The target is the translation elongation factor EFTu/EF1A C-terminal domain-containing protein from Paenibacillus.

Target sequence: MLKLVAEVNFLPENEGGMTKDIFSGLMVSFNVNGELIMCKISLGEEDDKRVISKGEKHIVHIELPYGEVFKDLIVPNYVFNLNGGGRIIGKGIVLDI

Starting minibinder sequence: DIEREIERLIKEGDEGSLEEIIRIARRLGQDDLVKEIRALLRQAELFGDKAALKDIFPFVEGMLSDVLARQ

Folding the sequences together gives this model.
């Protein structure tokens, strides 16, 4: 389990993002050098299904159950894509581990 | 009808139900999603994580729900 804080921007639908609203607790794929690994996105410890607005930046917590094998790559300032359903649905940068 | 079938399979939550969900995703033309699900299952197997299904089903539910909304 790797836990981190990141700034993310979920793409609007017209840029290829998700059609449905994005809620805190959403499971998506984290792209690390072309490898897709499972992650959970949340707004914070109150994590209670609040909507994460698309098209704007959010500070989020990310939990990666299998992320420790990539801990040498997933470091502060690492820039990454988020995937869902085989496409890019968001972009982010690691702030803190 | 497809939504009800997906709901039933997610409620069942076992490996057989996930294989049926993968068949549904293929019928919906979602080959990239199928590859993504298979990759996640392979990672869980590699790490010996027998509880991975509890995380994979919410992922699949979210992604298939989004696919149906795009229809």
């Amino acid at each position: 389990m790797l836990k981190l804080v990141a700034e993310v921007n979920f793409l609007p639908e017209n840029e290829g993002g998700m059609t449905k609203d994005i809620f805190s607790g959403l499971m998506v794929s984290f792209n690390v050098n072309g490898e897709l690994i499972m992650c959970k996105i949340s707004l914070g410890e109150e994590d209670d299904k609040r909507v994460i607005s698309k098209g704007e930046k959010h500070i989020v917590h990310i939990e990666l159950p299998y992320g420790e094998v990539f801990k040498d790559l997933i470091v502060p300032n690492y820039v990454f894509n988020l995937n869902g359903g085989g496409r890019i649905i968001g972009k982010g940068i690691v702030l803190d581990i | 009808d497809i939504e009800r079938e997906i709901e039933r399979l997610i409620k069942e939550g076992d490996e057989g139900s996930l294989e049926e969900i993968i068949r549904i995703a293929r019928r919906l033309g979602q080959d990239d999603l199928v590859k993504e699900i298979r990759a996640l299952l392979r990672q869980a197997e590699l790490f010996g994580d027998k509880a991975a299904l509890k995380d994979i089903f919410p992922f699949v539910e979210g992604m298939l729900s989004d696919v149906l909304a795009r229809q």

Binding has not been measured; all structures and outcomes here are computed predictions.

Problem 1. Leu33, in the binder's third helix, rests against target Gly85. How does Leu33Phe compare with the starting design?

Solution. Predicted binding is greatly improved, and this design becomes the incumbent, the best so far and the basis for further substitutions. Phe33 also lies on Gly85. Glycine leaves its backbone exposed, and a flat ring probably covers that surface better than a branched chain. Nearby, binder Glu36 gains a hydrogen bond to the target backbone at Gly84, while binder Gln43 loses one at target Leu36.

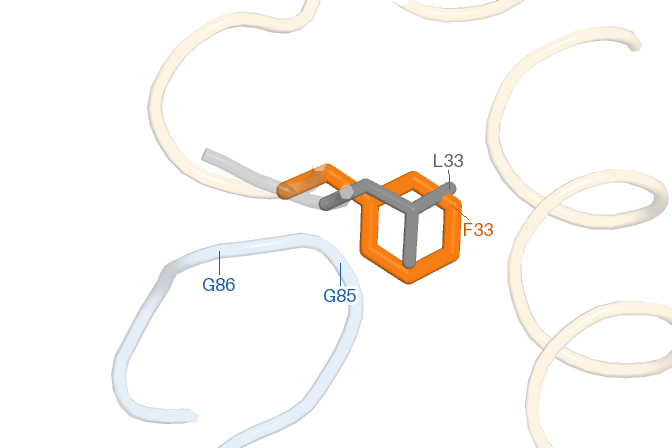
Leu33Phe, with the old side chain in gray, the new one in orange, and target Gly85 and Gly86 in blue. Here and below, any dashes link polar atoms that lie close in one sampled model; the text counts only contacts that most of the models share.

Problem 2. In the binder's fourth helix, Arg70 hydrogen-bonds to the backbone of target Gly17, touches Thr19 and sits near the like-charged Arg87. What does Arg70His do?

Solution. The modelled interaction gets weaker, so Arg70 stays. Histidine hydrogen-bonds to Thr19 but gives up the bond to Gly17. Arginine's reach may be worth more than relief from charge repulsion.

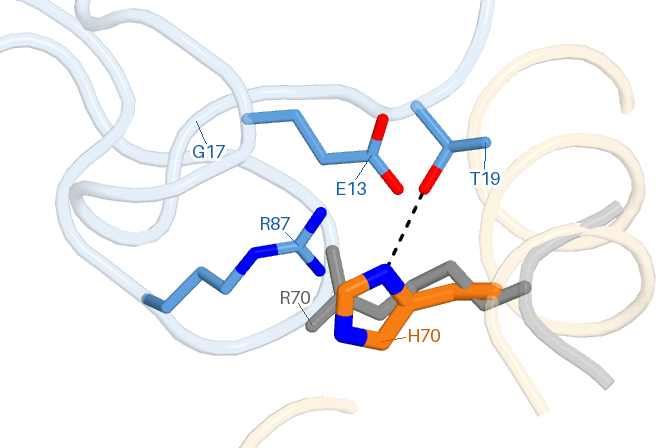
Arg70His beside target Gly17, Thr19 and Arg87.

Problem 3. Binder Asp32, in the third helix, contacts target Gly86. How does Asp32His fare?

Solution. Predicted binding is reduced, and the incumbent stands. His32 still meets Gly86, but binder Glu36 no longer packs against that glycine, and binder Phe59 loses target Met38. The ring may shift the fit, although the contacts offer no clear cause.

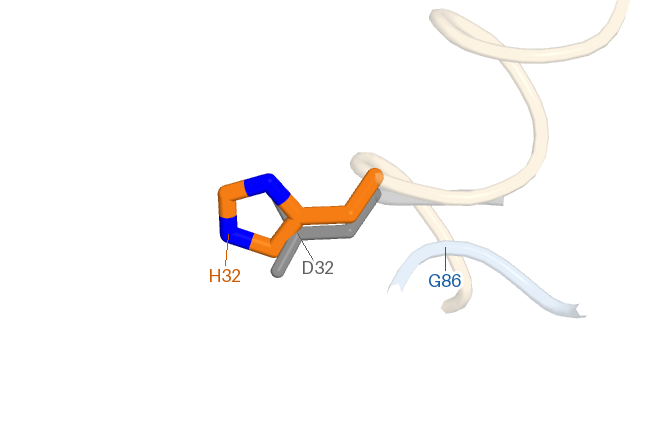
Asp32His next to target Gly86.

Problem 4. Binder Leu40, in the third helix, lies across target Leu36, Ile37 and Met38. In the fourth, Asp55 touches target Met27, and Phe59 covers target Met27, Val28 and Met38. What follows from combining Leu40Arg, Asp55Pro and Phe59Thr?

Solution. Predicted binding is sharply reduced, and the design is dropped. The binder cannot be placed reliably, so its new contacts are unknown. A charge on a nonpolar patch, a proline in a helix and the loss of an aromatic ring could each contribute.

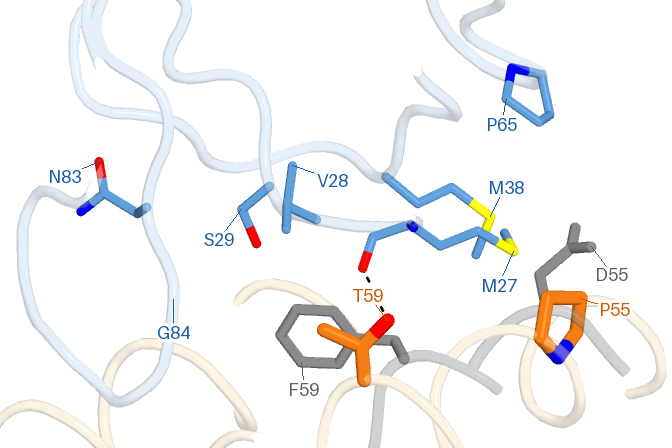
Phe59Thr and Asp55Pro near target Met27, Val28 and Met38.

Problem 5. The incumbent's Phe33 sits on target Gly85. What is the effect of a different ring, Phe33His?

Solution. The modelled interaction gets much weaker, with no dependable arrangement of the complex, and Phe33 is retained. Histidine is smaller and more polar, which suggests that this site needs a broad hydrophobic surface as well as flatness.

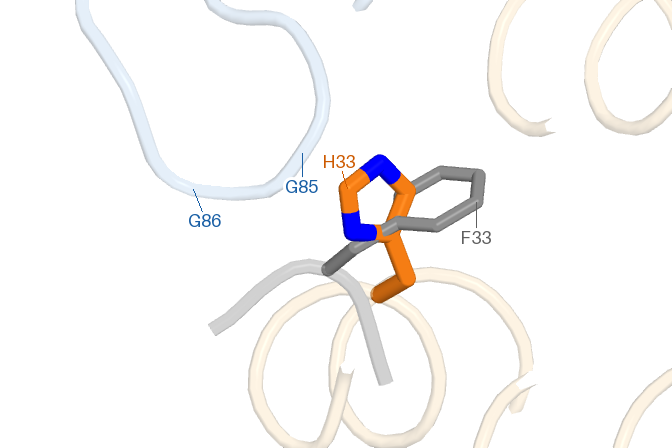
Phe33His with target Gly85 and Gly86.

Problem 6. Binder Phe33 touches target Gly85. On the fourth helix, Met63 contacts target Met18, Gly84 and Gly85, and Ala69 meets target Lys20. How do Phe33Leu, Met63Leu and Ala69Glu perform together?

Solution. Predicted binding is greatly reduced, leaving the incumbent in place. No trustworthy complex emerges. Undoing the earlier gain at position 33 probably costs something, but the starting design docks with leucine there, so the other substitutions may matter too.

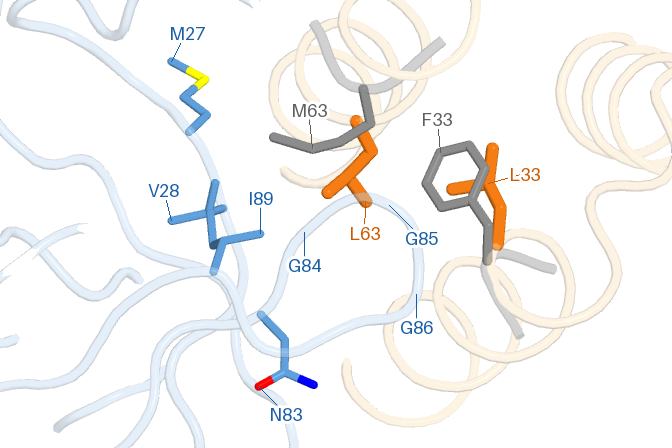
Met63Leu and Phe33Leu around target Met27, Gly84, Gly85 and Gly86.

Problem 7. From the third helix, binder Glu36 hydrogen-bonds to target Ser29 and the backbone of Gly84, Gly85 and Gly86, and also touches target Leu36 and Asn83. What happens with Glu36Ser?

Solution. The design is set aside because its modelled interaction is far weaker. The binder's position becomes uncertain. Serine is probably too short to link Ser29 with the glycine loop, and it lacks the carboxylate that suits backbone NH groups.

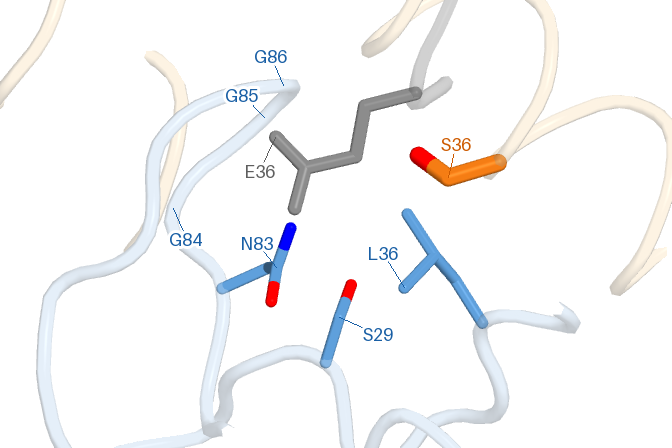
Glu36Ser among target Ser29, Gly84, Gly85 and Gly86.

Problem 8. Binder Leu40 spans Leu36, Ile37 and Met38 on a target strand. What does Leu40Val change?

Solution. Predicted binding is essentially unchanged, and the incumbent keeps leucine. Valine reaches only Met38, while binder Gln43 picks up target Tyr66 and binder Ala69 picks up target Thr19. Either leucine's extra packing adds little, or adjustments elsewhere make up for it.

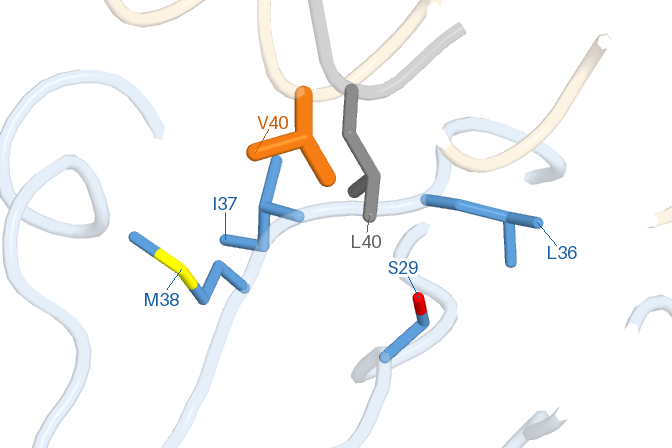
Leu40Val facing target Leu36, Ile37 and Met38.

Problem 9. Binder Glu36 bridges target Ser29 and the loop from Gly84 to Gly86. How does Glu36Thr compare with the incumbent?

Solution. The modelled interaction gets much weaker, and Glu36 remains. With threonine, as with serine, no reliable docking is found. Both results suggest that a short hydroxyl side chain cannot replace glutamate, though they do not separate length from charge.

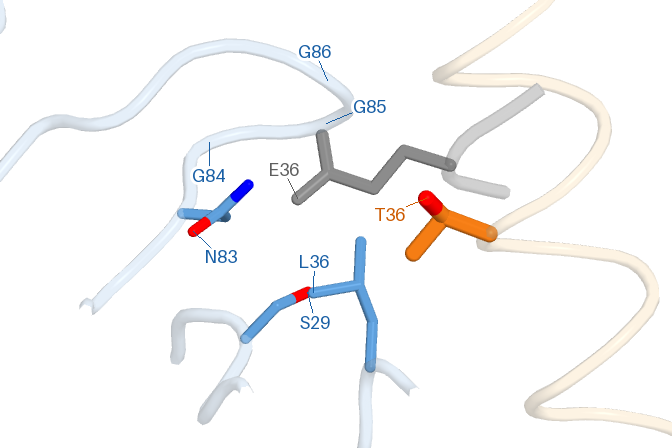
Glu36Thr with target Ser29, Asn83 and Gly84 through Gly86.

Problem 10. Binder Phe33 covers target Gly85, Ile56 in the fourth helix grazes target Met38, and binder Arg70 engages target Gly17 and Thr19. What comes of Phe33Arg, Ile56Phe and Arg70Gln?

Solution. Predicted binding is reduced by a wide margin, and none is adopted. The complex is too uncertain for contacts to be read. Replacing the ring at 33 with a flexible, charged chain is a plausible cause, but this design does not isolate it.

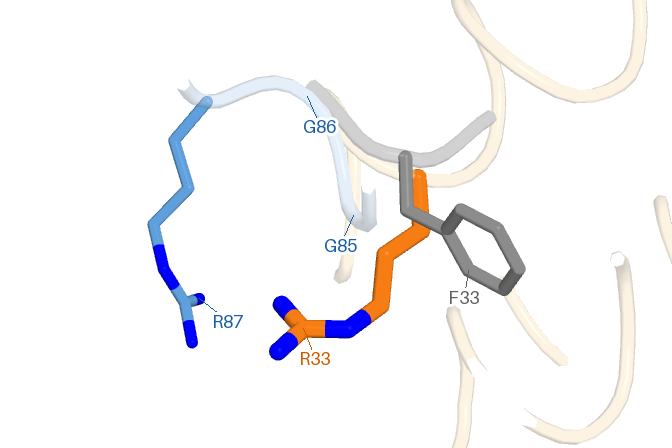
Phe33Arg near target Gly85, Gly86 and Arg87.

Problem 11. Binder Phe33 and Met63 both touch the target's glycine loop, with Met63 also on target Met18, and binder Ala69 adjoins target Lys20. What do Phe33Leu, Met63Phe and Ala69Gly yield?

Solution. A far weaker modelled interaction results, without a credible placement, and the incumbent holds. Besides the loss of Phe33, a rigid ring at 63 may crowd the loop, and glycine may loosen the helix. Their shares cannot be told apart.

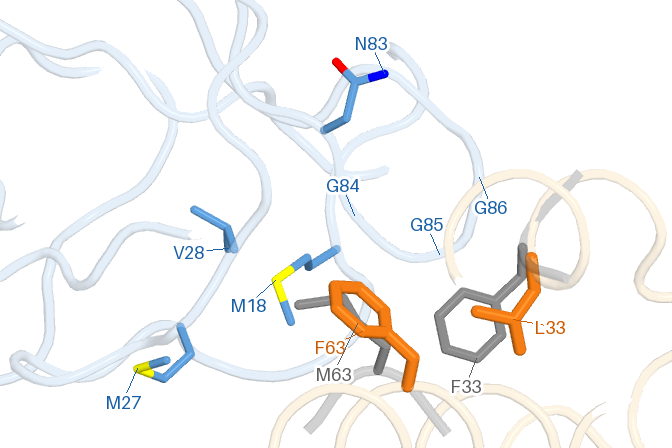
Met63Phe and Phe33Leu beside target Met18, Met27, Gly84 and Gly85.

Problem 12. Binder Phe33 presents its ring to target Gly85. What does an amide do there, in Phe33Gln?

Solution. Predicted binding is strongly reduced, so phenylalanine stays. The binder finds no well-defined position. Leucine, histidine and glutamine all fall well short as single differences, consistent with a preference for a large, flat, nonpolar side chain.

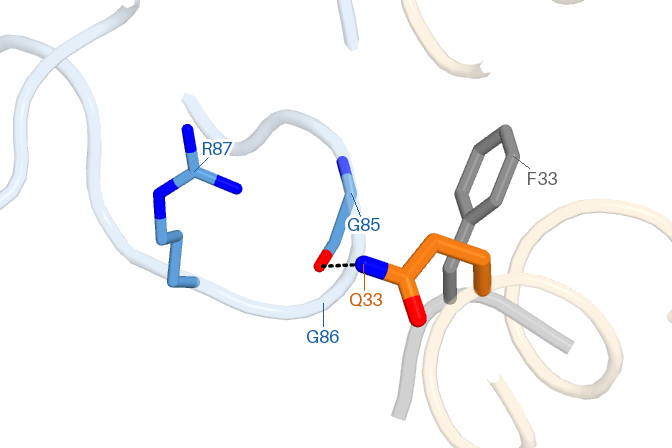
Phe33Gln alongside target Gly85, Gly86 and Arg87.

Problem 13. Binder Asp32 touches target Gly86, and binder Glu36 bonds to target Ser29 and the glycine loop. Asp66, in the fourth helix, forms a salt bridge with target Arg87 and hydrogen-bonds to the backbone of Thr19 and Lys20. How does a design with Asp32Ser, Glu36Tyr and Asp66Tyr fare?

Solution. Its modelled interaction is much weaker, and it is discarded. No binding geometry can be trusted. Losing Glu36 could suffice, judging from serine and threonine there, so the separate importance of Asp66 remains open.

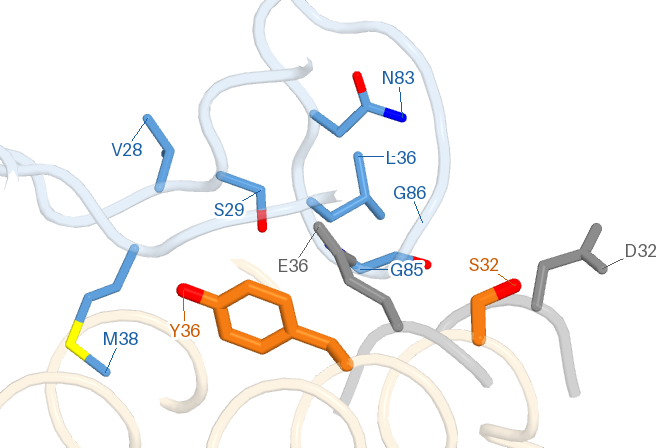
Glu36Tyr and Asp32Ser near target Ser29, Leu36, Gly85 and Gly86.

Problem 14. Binder Phe59 rests on the target's strand residues Met27, Val28 and Met38. What is the result of Phe59Ile?

Solution. Predicted binding is reduced, and Phe59 is kept. Isoleucine holds both methionines but misses Val28, and binder Glu36 loses its hydrogen bond to target Gly84. The smaller, branched side chain probably fills this hydrophobic patch less well.

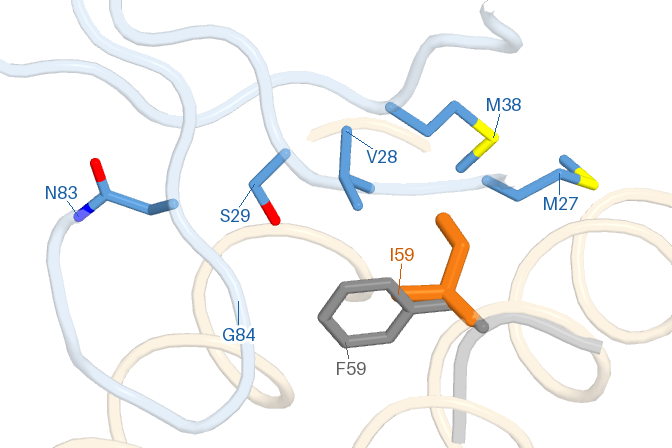
Phe59Ile over target Met27, Val28 and Met38.

Problem 15. Binder Met63 lies against target Met18, Gly84 and Gly85. What does Met63Asn do?

Solution. The modelled interaction gets stronger, making this design, with Phe33 and Asn63, the incumbent. Asparagine gives up Met18 but still touches Gly84, and it hydrogen-bonds to the backbone of target Met27 and Gly85. Its amide can both donate and accept, so it probably satisfies backbone groups that methionine merely covers.

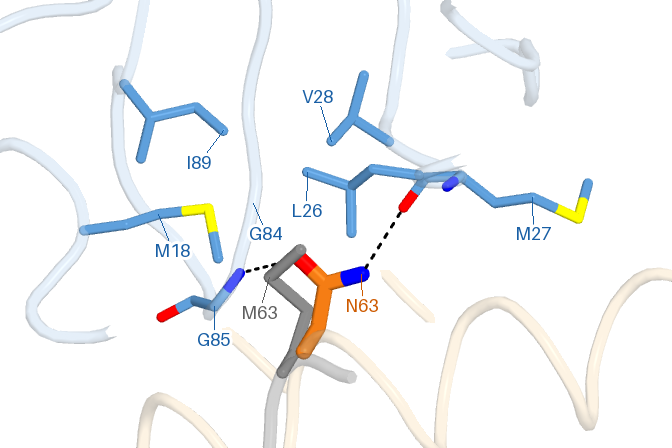
Met63Asn among target Met18, Met27, Gly84 and Gly85.

Problem 16. Binder Leu40 contacts target Leu36, Ile37 and Met38. Asp49, in a binder loop, hydrogen-bonds to target Tyr66, and binder Ala69 touches target Thr19 and Lys20. What happens with Leu40Arg, Asp49Tyr and Ala69Lys?

Solution. Predicted binding is greatly reduced, and the incumbent carries on. With the docking unresolved, any explanation is tentative. Arginine may suit the nonpolar strand poorly, the bond to Tyr66 may be lost, and lysine may repel Lys20. Both designs containing Leu40Arg do badly, but neither tests it alone.

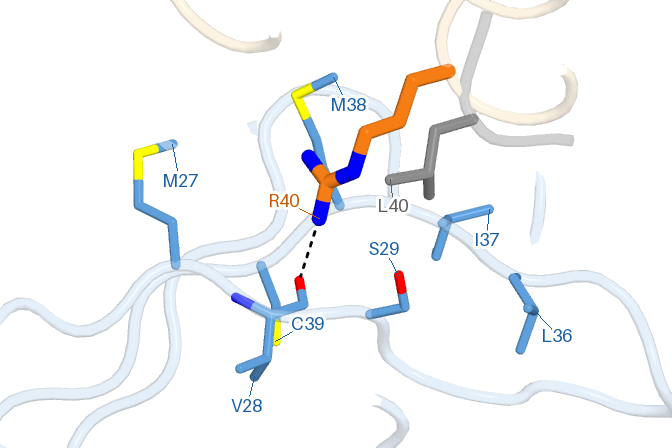
Leu40Arg by target Ser29, Leu36, Ile37 and Met38.

Problem 17. In the binder's third helix, Leu40 lies along target Leu36 to Met38, and Gln43 hydrogen-bonds to target Glu35 and touches Ile37. In the fourth, Val67 meets target Gly85. How do Leu40His, Gln43Met and Val67Ile perform together?

Solution. Predicted binding is improved, and all three pass into the new incumbent. His40 preserves the strand contacts and adds a hydrogen bond to target Ser29. Met43 trades glutamine's partners for target Tyr66, while Ile67 stays on Gly85. The added bond, methionine against an aromatic ring and fuller cover of the loop may each help, but none can be credited individually.

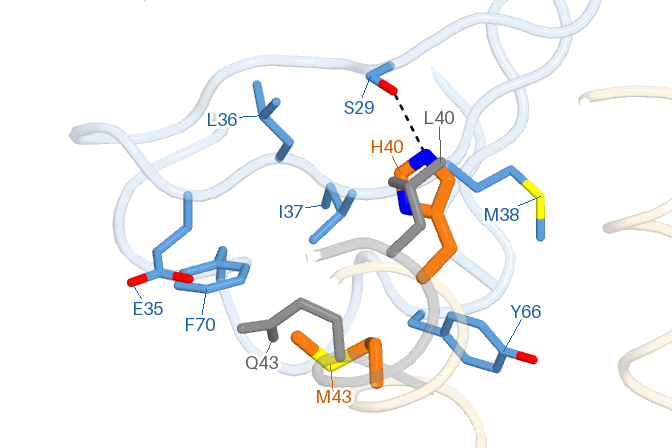
Leu40His and Gln43Met with target Ser29, Glu35, Ile37, Met38 and Tyr66.

Problem 18. Binder Phe47, in the third helix, leans on target Tyr66 and Val69. What is the effect of Phe47Lys?

Solution. The modelled interaction is about as strong as before, and the incumbent retains Phe47. Lysine touches the same residues, and binder Met43 gains contact with target Phe70. The hydrocarbon portion of lysine probably supplies enough packing here.

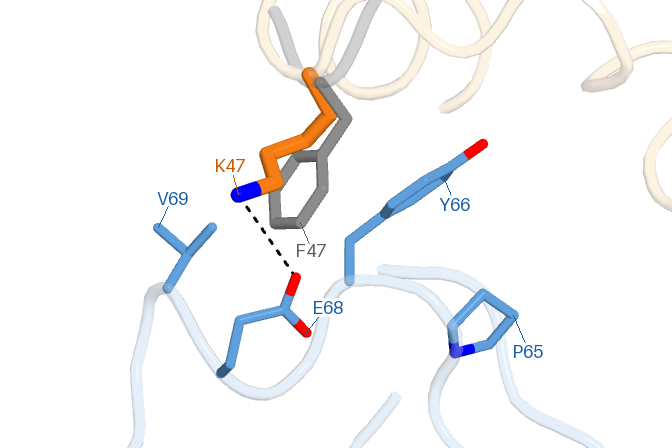
Phe47Lys next to target Tyr66 and Val69.

The best design overall carries Leu33Phe, Leu40His, Gln43Met, Met63Asn and Val67Ile. Its complex is modelled with confidence, and its predicted binding is greatly improved over the start.

Final sequence: DIEREIERLIKEGDEGSLEEIIRIARRLGQDDFVKEIRAHLRMAELFGDKAALKDIFPFVEGNLSDILARQ

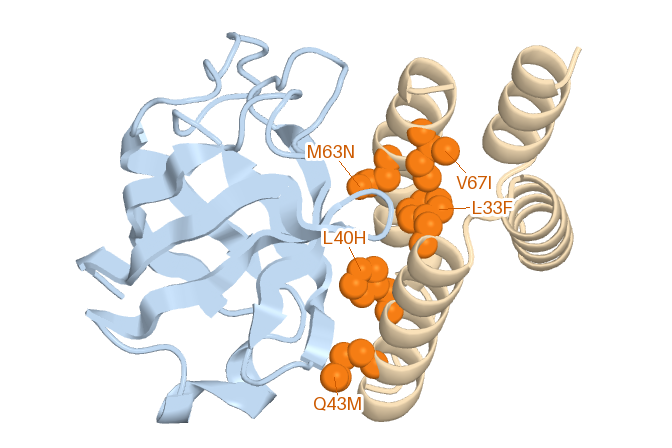
The final complex, with the target in pale blue, the binder in pale orange and side chains that differ from the start as orange spheres.

Above all, the predictions favor a binder that complements the exposed backbone of the target's Gly84 to Gly86 loop. That means a broad nonpolar ring at binder position 33, a glutamate at 36 linking the loop to target Ser29, and a small amide at 63 bonding to the backbone of target Met27 and Gly85. Beside the loop, phenylalanine is preferred to isoleucine at binder position 59, over target Met27, Val28 and Met38.

Other binder positions look more tolerant: valine matches leucine at 40, and lysine matches phenylalanine at 47. His40, Met43 and Ile67 are favored as a set. Binder Asp49 and Asp66 keep their polar contacts with target Tyr66 and Arg87 respectively, although neither is tested alone.

The predictions argue against smaller or polar residues at binder position 33, short hydroxyl side chains at 36, and histidine at 32 or 70. Arginine at 40 and proline or glycine in the fourth helix also deserve caution, though the evidence against them comes only from combined substitutions.